Recognizing an acidic surface on glycine cleavage system H protein

A surface rich in carboxylates poses a problem of compensation: a partner that displaces water from these groups must offer charges or hydrogen bonds in return, while also accommodating the nonpolar side chains among them. The glycine cleavage system H protein from Desulfuromonadales presents such a site, with aspartates and glutamates alongside aromatic rings.

Target sequence: MEIPEELLYTEEHLWLLVEGDTATIGVSEYLQEDLEELTSVELPQTGDLLELGSPMATAESINTLFDFYAPLTGEVLEINDALEDSPEWLHHSPYEDGWLLRMKIEVSAELEDLLESDDYQDFIDGF

Starting minibinder, 89 residues: SEEIEEVEREMRELKERYQREFRELFRRLVEEIGQEEAYEEFMRDPKNLPRILDTILTREQREKLYEVMRRYWRQKKKLKRRLKRLRRR

Every structure and binding outcome here comes from computation rather than experiment.

In the starting model, binder helix 4 faces the acids, pairing Arg59 and Arg62 with target Glu12, Arg70 with target Glu11, and Arg74, Lys76 and Lys80 with carboxylates between target Asp113 and Asp122. Binder helices 1 and 3 help enclose the target's C-terminal stretch, Phe123 to Phe127. Each variant is made from, and compared with, the best design so far, called the parent sequence.

With p.Gln19Ala + p.Leu49Trp, predicted binding is weaker. Binder position 19, in helix 1, only grazes target Phe127 either way. In helix 3, Trp49 retains the leucine's contact with target Gly126 and adds packing and a backbone hydrogen bond to target Phe123. However, binder Pro50, Leu53 and Trp73 lose their respective contacts with target Ile124, Phe123 and Phe127, suggesting that the bulky indole displaces its neighbours.

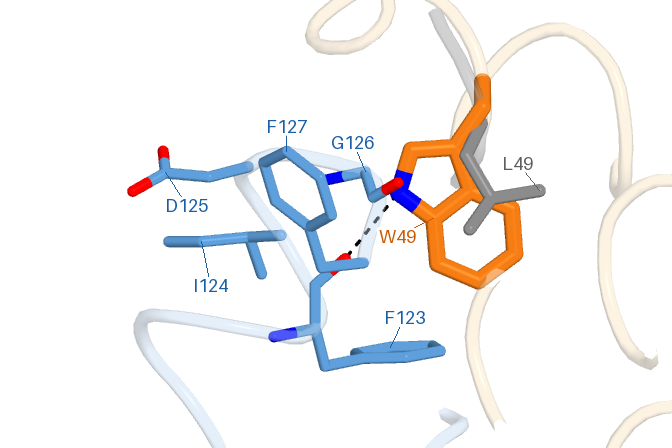
Mutation p.Leu49Trp is shown with the old side chain gray, the new one orange, and target residues Phe123 to Phe127 blue. Only one of the repeated predictions is pictured each time, with dashes for its possible hydrogen bonds; only those that persist from model to model count as bonds in the text.

The variant p.Lys47Glu + p.Tyr66Phe + p.Arg70Leu is far less likely to bind, by the model, and has no reliable placement. It puts an acid where binder Lys47 meets target Asp125, removes the hydroxyl from a ring lying against target Glu11 and Glu12, and deletes a salt bridge to Glu11. Poorer charge complementarity is a plausible cause.

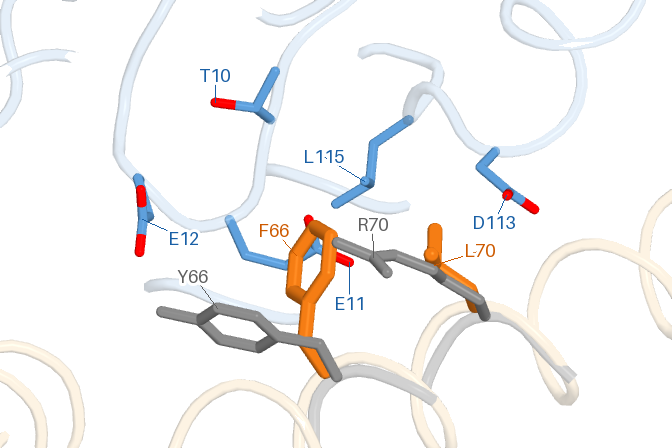
Mutations p.Tyr66Phe + p.Arg70Leu are overlaid on the parent's pose near target Glu11, Glu12 and Asp113.

Computed binding goes down sharply with p.Tyr66His + p.Arg70Gln + p.Lys76Leu, and no dependable complex emerges. In the parent sequence, Arg70 pairs with target Glu11, and Lys76 with target Asp119 and Asp122. Neutralizing both while shrinking the ring at 66 probably loosens helix 4 along much of its length.

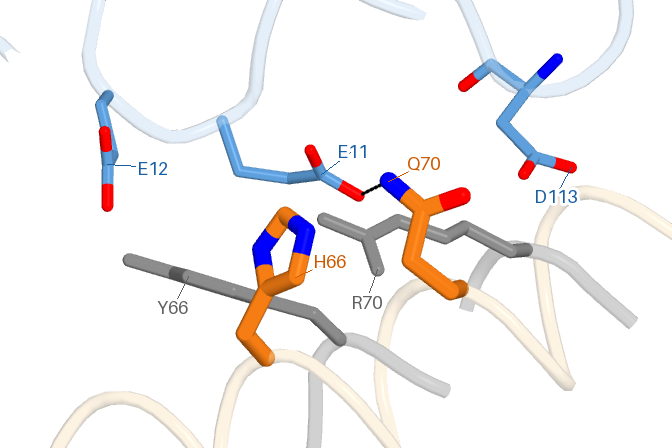
Mutations p.Tyr66His + p.Arg70Gln appear with target Glu11, Glu12 and Asp113.

For p.Arg59Val + p.Tyr72Phe + p.Lys77His, predicted binding is much weaker. All lie in helix 4, where Arg59 bridges to target Glu12, Tyr72 rests against target Phe127, and Lys77 skims target Glu112, Leu114 and Glu116. Valine and a mostly neutral histidine reduce the positive charge, which may matter, but the pose is too uncertain to show what fails.

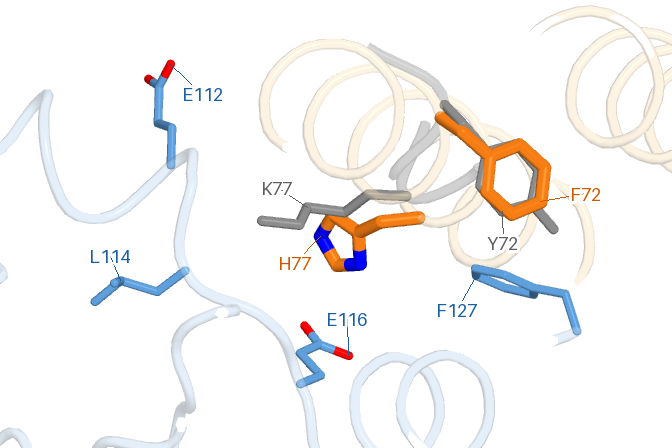
Mutations p.Tyr72Phe + p.Lys77His are superimposed on the parent's pose beside target Glu112, Leu114, Glu116 and Phe127.

The combination p.Arg23Lys + p.Lys47Glu + p.Tyr66Glu makes binding far less likely, by the model, leaving the orientation unresolved. Binder Arg23 has no persistent contact to lose. The new glutamates, however, replace residues touching target Asp125, Glu11 and Glu12, so repulsion between carboxylates is a reasonable inference.

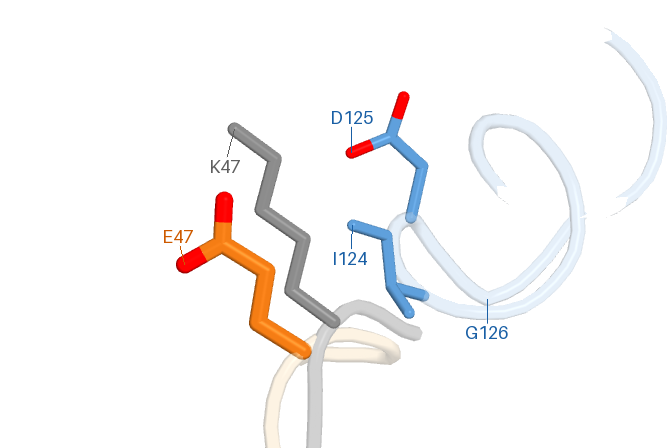
Mutation p.Lys47Glu is placed on the parent's pose beside target Ile124, Asp125 and Gly126.

With p.Asp45Glu + p.Glu67Arg, computed binding is essentially unchanged, and the starting design remains the parent sequence. Neither the binder's loop position 45 nor its helix 4 position 67 engages the target consistently, before or after. Positive charge without a partner seems to offer little.

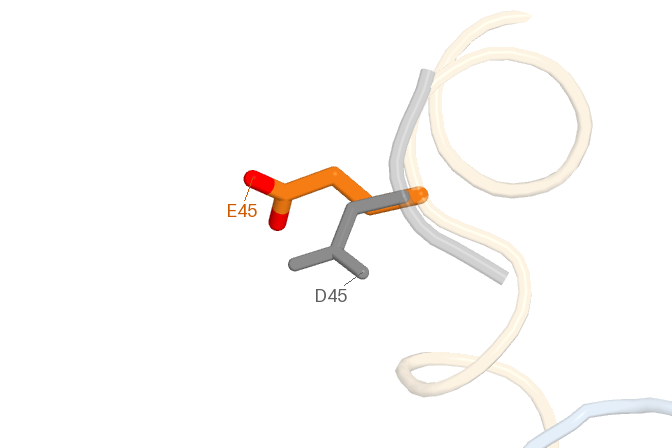
Mutation p.Asp45Glu is shown with no target residue near enough to draw.

Predicted binding is much stronger with p.Met69Leu + p.Lys77Arg, which becomes the parent sequence. In helix 4, Met69 touches target Phe123, whereas the branched leucine reaches Phe127 as well. Arg77 turns the lysine's glancing approach into a hydrogen bond to the backbone of target Glu112 and a salt bridge with target Asp119, as suits a broad guanidinium group. Binder helix 1 also adjusts: Lys15 pairs with target Asp122, and Gln19 and Phe22 replace Tyr18 against target Phe127. Either mutation, or both, could account for the gain.

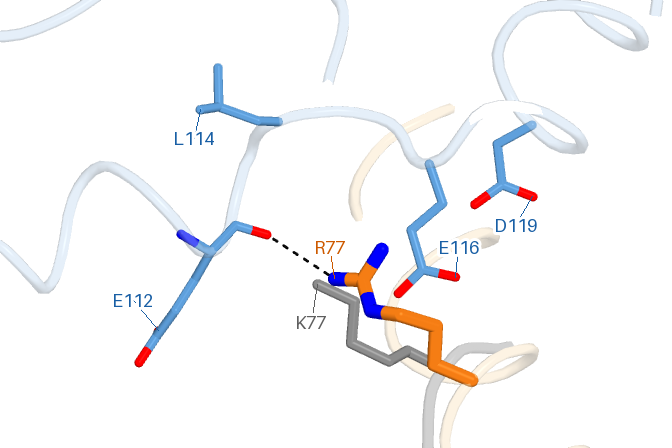
Mutation p.Lys77Arg appears among target Glu112, Leu114, Glu116 and Asp119.

The variant p.Phe42Thr + p.Pro50Ile + p.Tyr66Gln sends computed binding steeply down. Binder Ile50 keeps the proline's partners, but Thr42 in helix 2 loses the phenylalanine's contact with target Gly126. Binder Gln66 retains target Glu11 while giving up packing and a hydrogen bond with Glu12, which also loses its salt bridge to binder Arg62. The smaller polar side chains may leave gaps that the rings fill.

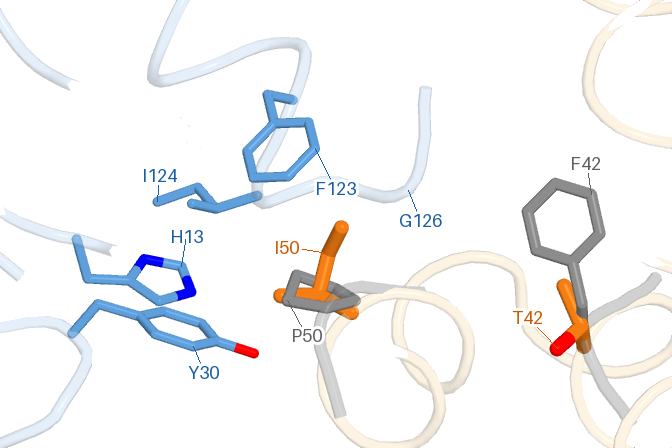
Mutations p.Phe42Thr + p.Pro50Ile are drawn with target Tyr30, Phe123, Ile124 and Gly126.

For p.Leu49Glu + p.Asp54Glu + p.Arg59Lys, predicted binding is far weaker. Binder Glu49 gives up the leucine's packing against target Phe123 and Gly126, a patch probably ill suited to a charge. Binder Glu54 gains a hydrogen bond to target His13 but, like the aspartate, lies near the negative target Glu12. Binder Lys59 keeps target Tyr69 and loses the backbone hydrogen bond to target Gly53. Helix 1 also sheds polar links to target Asp122 and Phe127.

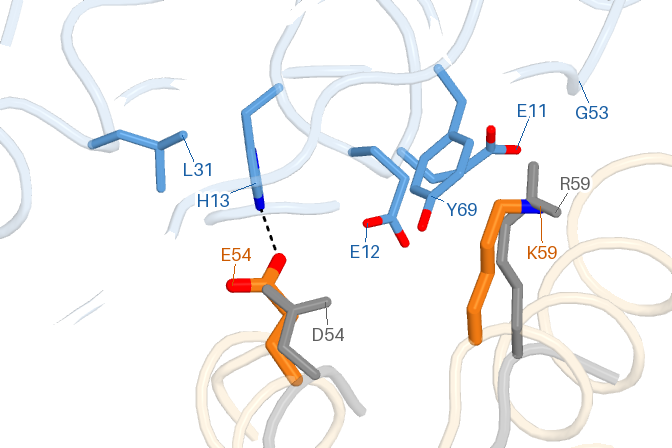
Mutations p.Asp54Glu + p.Arg59Lys are seen with target Glu12, His13, Gly53 and Tyr69.

A binder carrying p.Tyr66Arg + p.Trp73Arg is less likely to bind, by the model. Arg66 forms salt bridges with the tyrosine's partners, target Glu11 and Glu12, while Arg73 keeps the tryptophan's contacts with target Leu115 and Asp119 and also pairs with Glu11. Yet binder Arg62 loses target Glu12, and binder Arg59 leaves target Gly53 and Tyr69. The added arginines may compete for acids that already have partners.

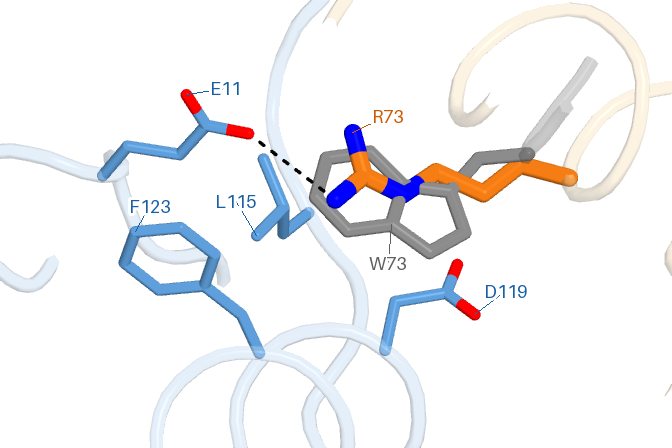
Mutation p.Trp73Arg is shown beside target Glu11, Leu115, Asp119 and Phe123.

Computed binding drops greatly with p.Leu69Val + p.Arg77Ile, and the model finds no convincing arrangement. Valine has less reach than leucine toward target Phe123 and Phe127, while the isoleucine side chain cannot reproduce the arginine's polar bonds to target Glu112 and Asp119. This variant alone cannot separate those effects.

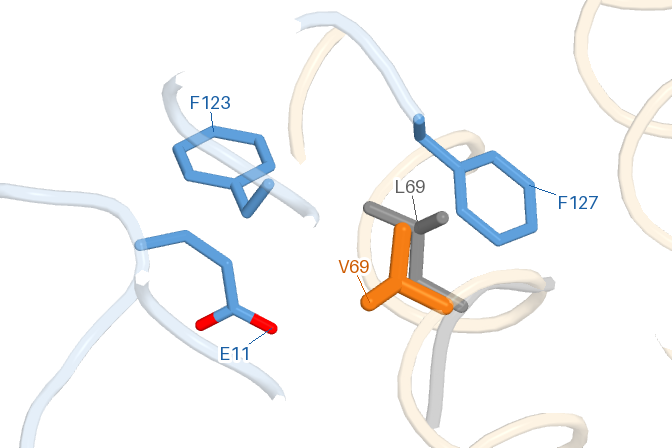
Mutation p.Leu69Val is overlaid on the parent's pose near target Glu11, Phe123 and Phe127.

With p.Arg51Glu + p.Lys76Arg + p.Arg77Gln, predicted binding is much weaker and the docking uncertain. Binder Arg51 only brushes target Tyr30, and position 76 keeps the charge that pairs with target Asp119. Glutamine at 77 is shorter and neutral, so lost bonds to target Glu112 and Asp119 are a possible explanation, though the other mutations may contribute.

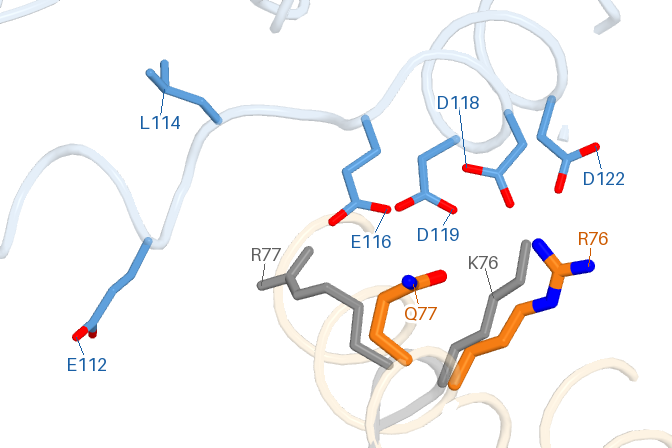
Mutations p.Lys76Arg + p.Arg77Gln are superimposed on the parent's pose with target Glu112, Asp118, Asp119 and Asp122.

Computed binding goes up with p.Phe42Tyr + p.Arg51Lys + p.Glu63Met, and all three pass into the parent sequence. Binder Tyr42 preserves the ring's contact with target Gly126 and adds a hydrogen bond to its backbone, presumably through the hydroxyl. Binder Lys51 remains marginal at target Tyr30, and position 63 still has no lasting partner. Removing that glutamate might nevertheless help nearby binder Arg59, which regains its salt bridge with target Glu12. No single mutation can be credited.

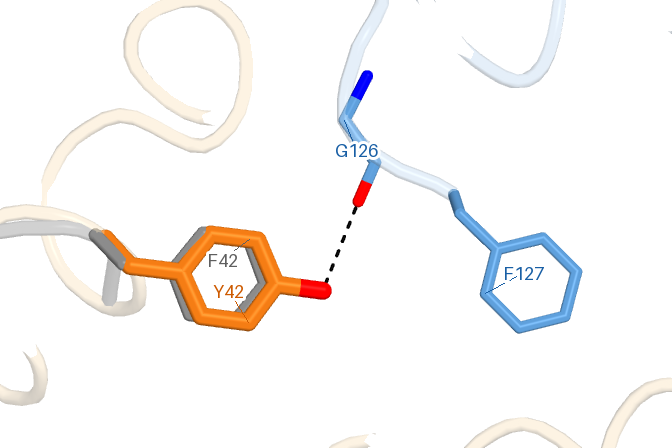
Mutation p.Phe42Tyr appears next to target Gly126 and Phe127.

The variant p.Lys15Arg + p.Tyr66His + p.Lys76His has weaker predicted binding. Binder Arg15 keeps target Asp122 and Phe127 and adds a backbone hydrogen bond to target Gly126, while binder His66 still lies against target Glu11 and Glu12. The clearest loss is at binder position 76, where salt bridges to target Asp118 and Asp119 give way to a hydrogen bond with Asp119, suggesting that a full charge serves better.

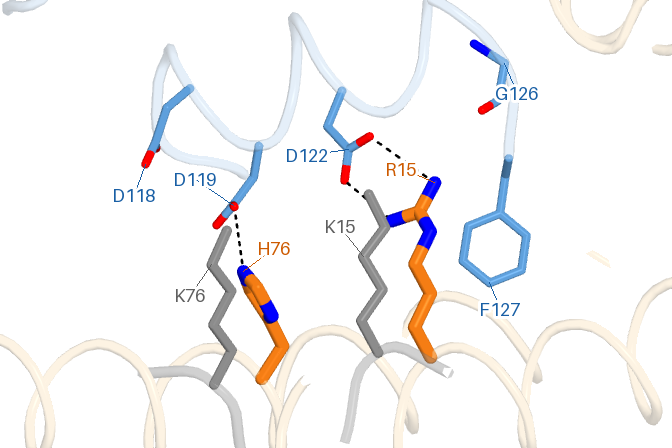
Mutations p.Lys15Arg + p.Lys76His are drawn with target Asp118, Asp119, Asp122, Gly126 and Phe127.

With p.Gln19Asp + p.Pro50Tyr + p.Arg59Leu, the design is far less likely to bind, by the model. Binder Asp19 loses the glutamine's packing and backbone hydrogen bond at target Phe127. The larger Tyr50 keeps target Tyr30 but exchanges target Ile124 for His13 and Leu31. Binder Leu59 still meets target Tyr69 but cannot pair with Glu12. Binder Lys15 and Leu49 also lose target Asp122 and Phe123, respectively, consistent with a looser fit around the C terminus.

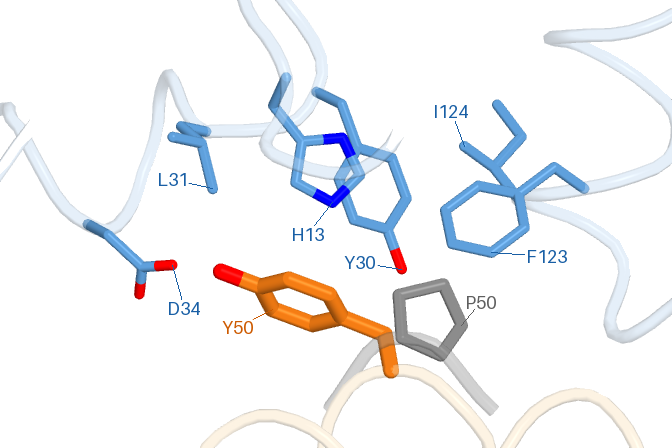
Mutation p.Pro50Tyr is shown among target His13, Tyr30, Leu31 and Ile124.

Predicted binding holds about level with p.Glu8Leu + p.Glu16Arg, and the parent sequence stands. Neither helix 1 position makes sustained contact in either form, again suggesting that the location of a charge matters more than the net charge.

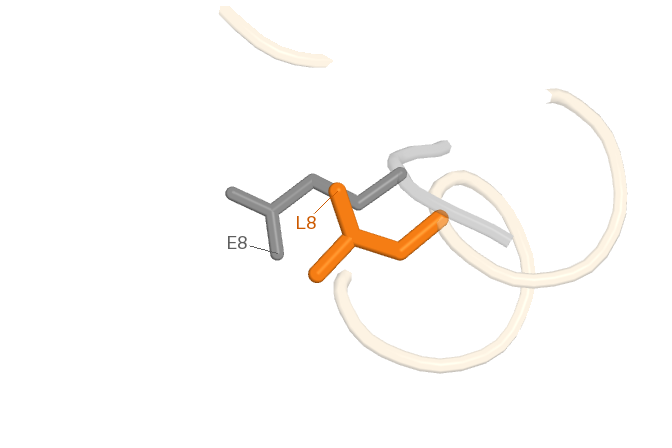
Mutation p.Glu8Leu appears without target residues, none being close enough to draw.

For p.Tyr18Lys + p.Leu49Ile + p.Arg59Gly, computed binding goes down a long way. Binder Tyr18 is peripheral, whereas Lys18 engages target Asp122 and Phe127, but binder Lys15 loses those same partners. Binder Ile49 keeps target Gly126 and loses Phe123, and binder Gly59 has no side chain to offer target Glu12 or Tyr69. The exchange in helix 1 apparently cannot offset these losses.

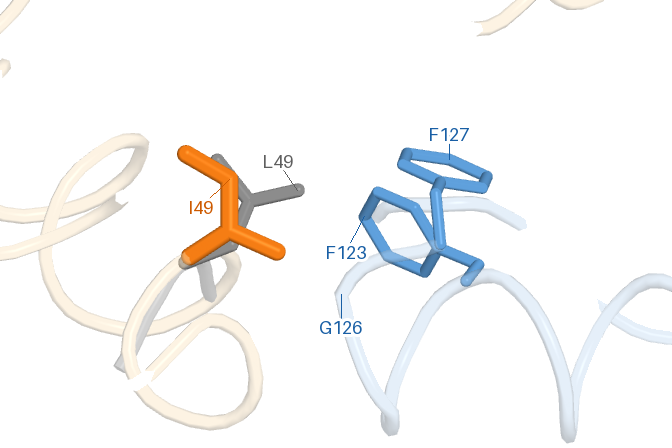
Mutation p.Leu49Ile is seen beside target Phe123, Gly126 and Phe127.

The variant p.Arg59Lys + p.Leu69Val + p.Arg74Lys leaves predicted binding about the same and is not carried forward. Binder Lys59 stays against target Tyr69, trading the salt bridge with target Glu12 for a backbone hydrogen bond to Gly53. Binder Val69 keeps target Phe127 but loses Phe123, and binder Lys74 releases target Asp113. New bonds from binder Tyr66 to target Glu12 and binder Arg77 to target Asp119 may compensate. This tolerance suggests that the earlier declines involving Lys59 or Val69 owe more to the accompanying mutations, although the parent sequence differs.

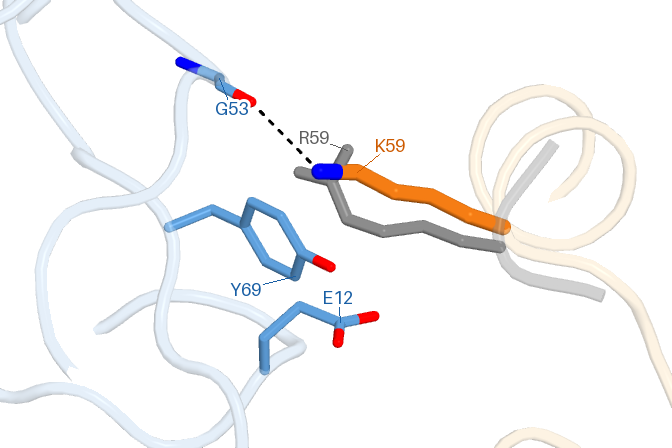
Mutation p.Arg59Lys is drawn with target Glu12, Gly53 and Tyr69.

The best design overall carries p.Phe42Tyr + p.Arg51Lys + p.Glu63Met + p.Met69Leu + p.Lys77Arg. Its predicted binding is much stronger than that of the starting design, and its interface is modelled with confidence.

Final sequence: SEEIEEVEREMRELKERYQREFRELFRRLVEEIGQEEAYEEYMRDPKNLPKILDTILTREQRMKLYEVLRRYWRQKRKLKRRLKRLRRR

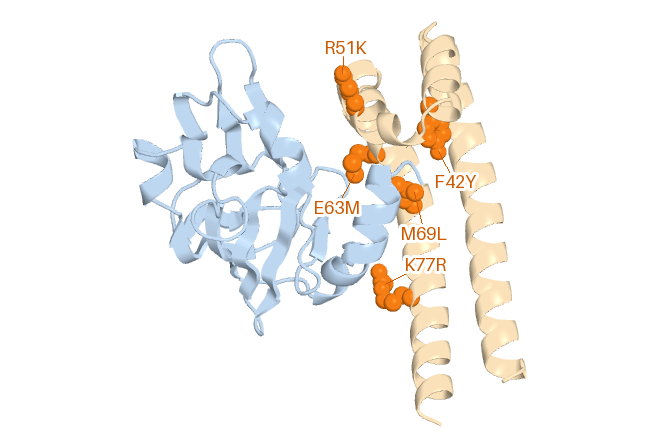
The whole final complex shows the target in pale blue and the binder in pale orange, with side chains that differ from the start as orange spheres.

Against this target, the predictions favor a fitted enclosure for the C terminus beside a row of well-placed cations. Binder Phe22, Leu49, Leu53, Leu69 and Tyr72 supply nonpolar surface for target Phe123 and Phe127, with compact binder Pro50 against target Tyr30 and Ile124. Binder Gln19, Arg23 and Tyr42 offer hydrogen bonds to the terminal backbone. Binder Lys15, Arg59, Arg62, Arg70, Arg74, Lys76 and Lys80 meet the acids, alongside aromatic Tyr66 and Trp73, while Arg77 reaches the backbone of target Glu112.

The predictions tolerate lysine at binder positions 59 and 74 together with valine at 69. They disfavor variants that put acids at 19, 47, 49 or 66, neutralize 59, 70, 76 or 77, reshape 49 or 50, or replace Tyr66 or Trp73, although each of these preferences is inferred from combined mutations. They give little reward to charge away from the interface, and favor new contacts that leave the existing network largely intact.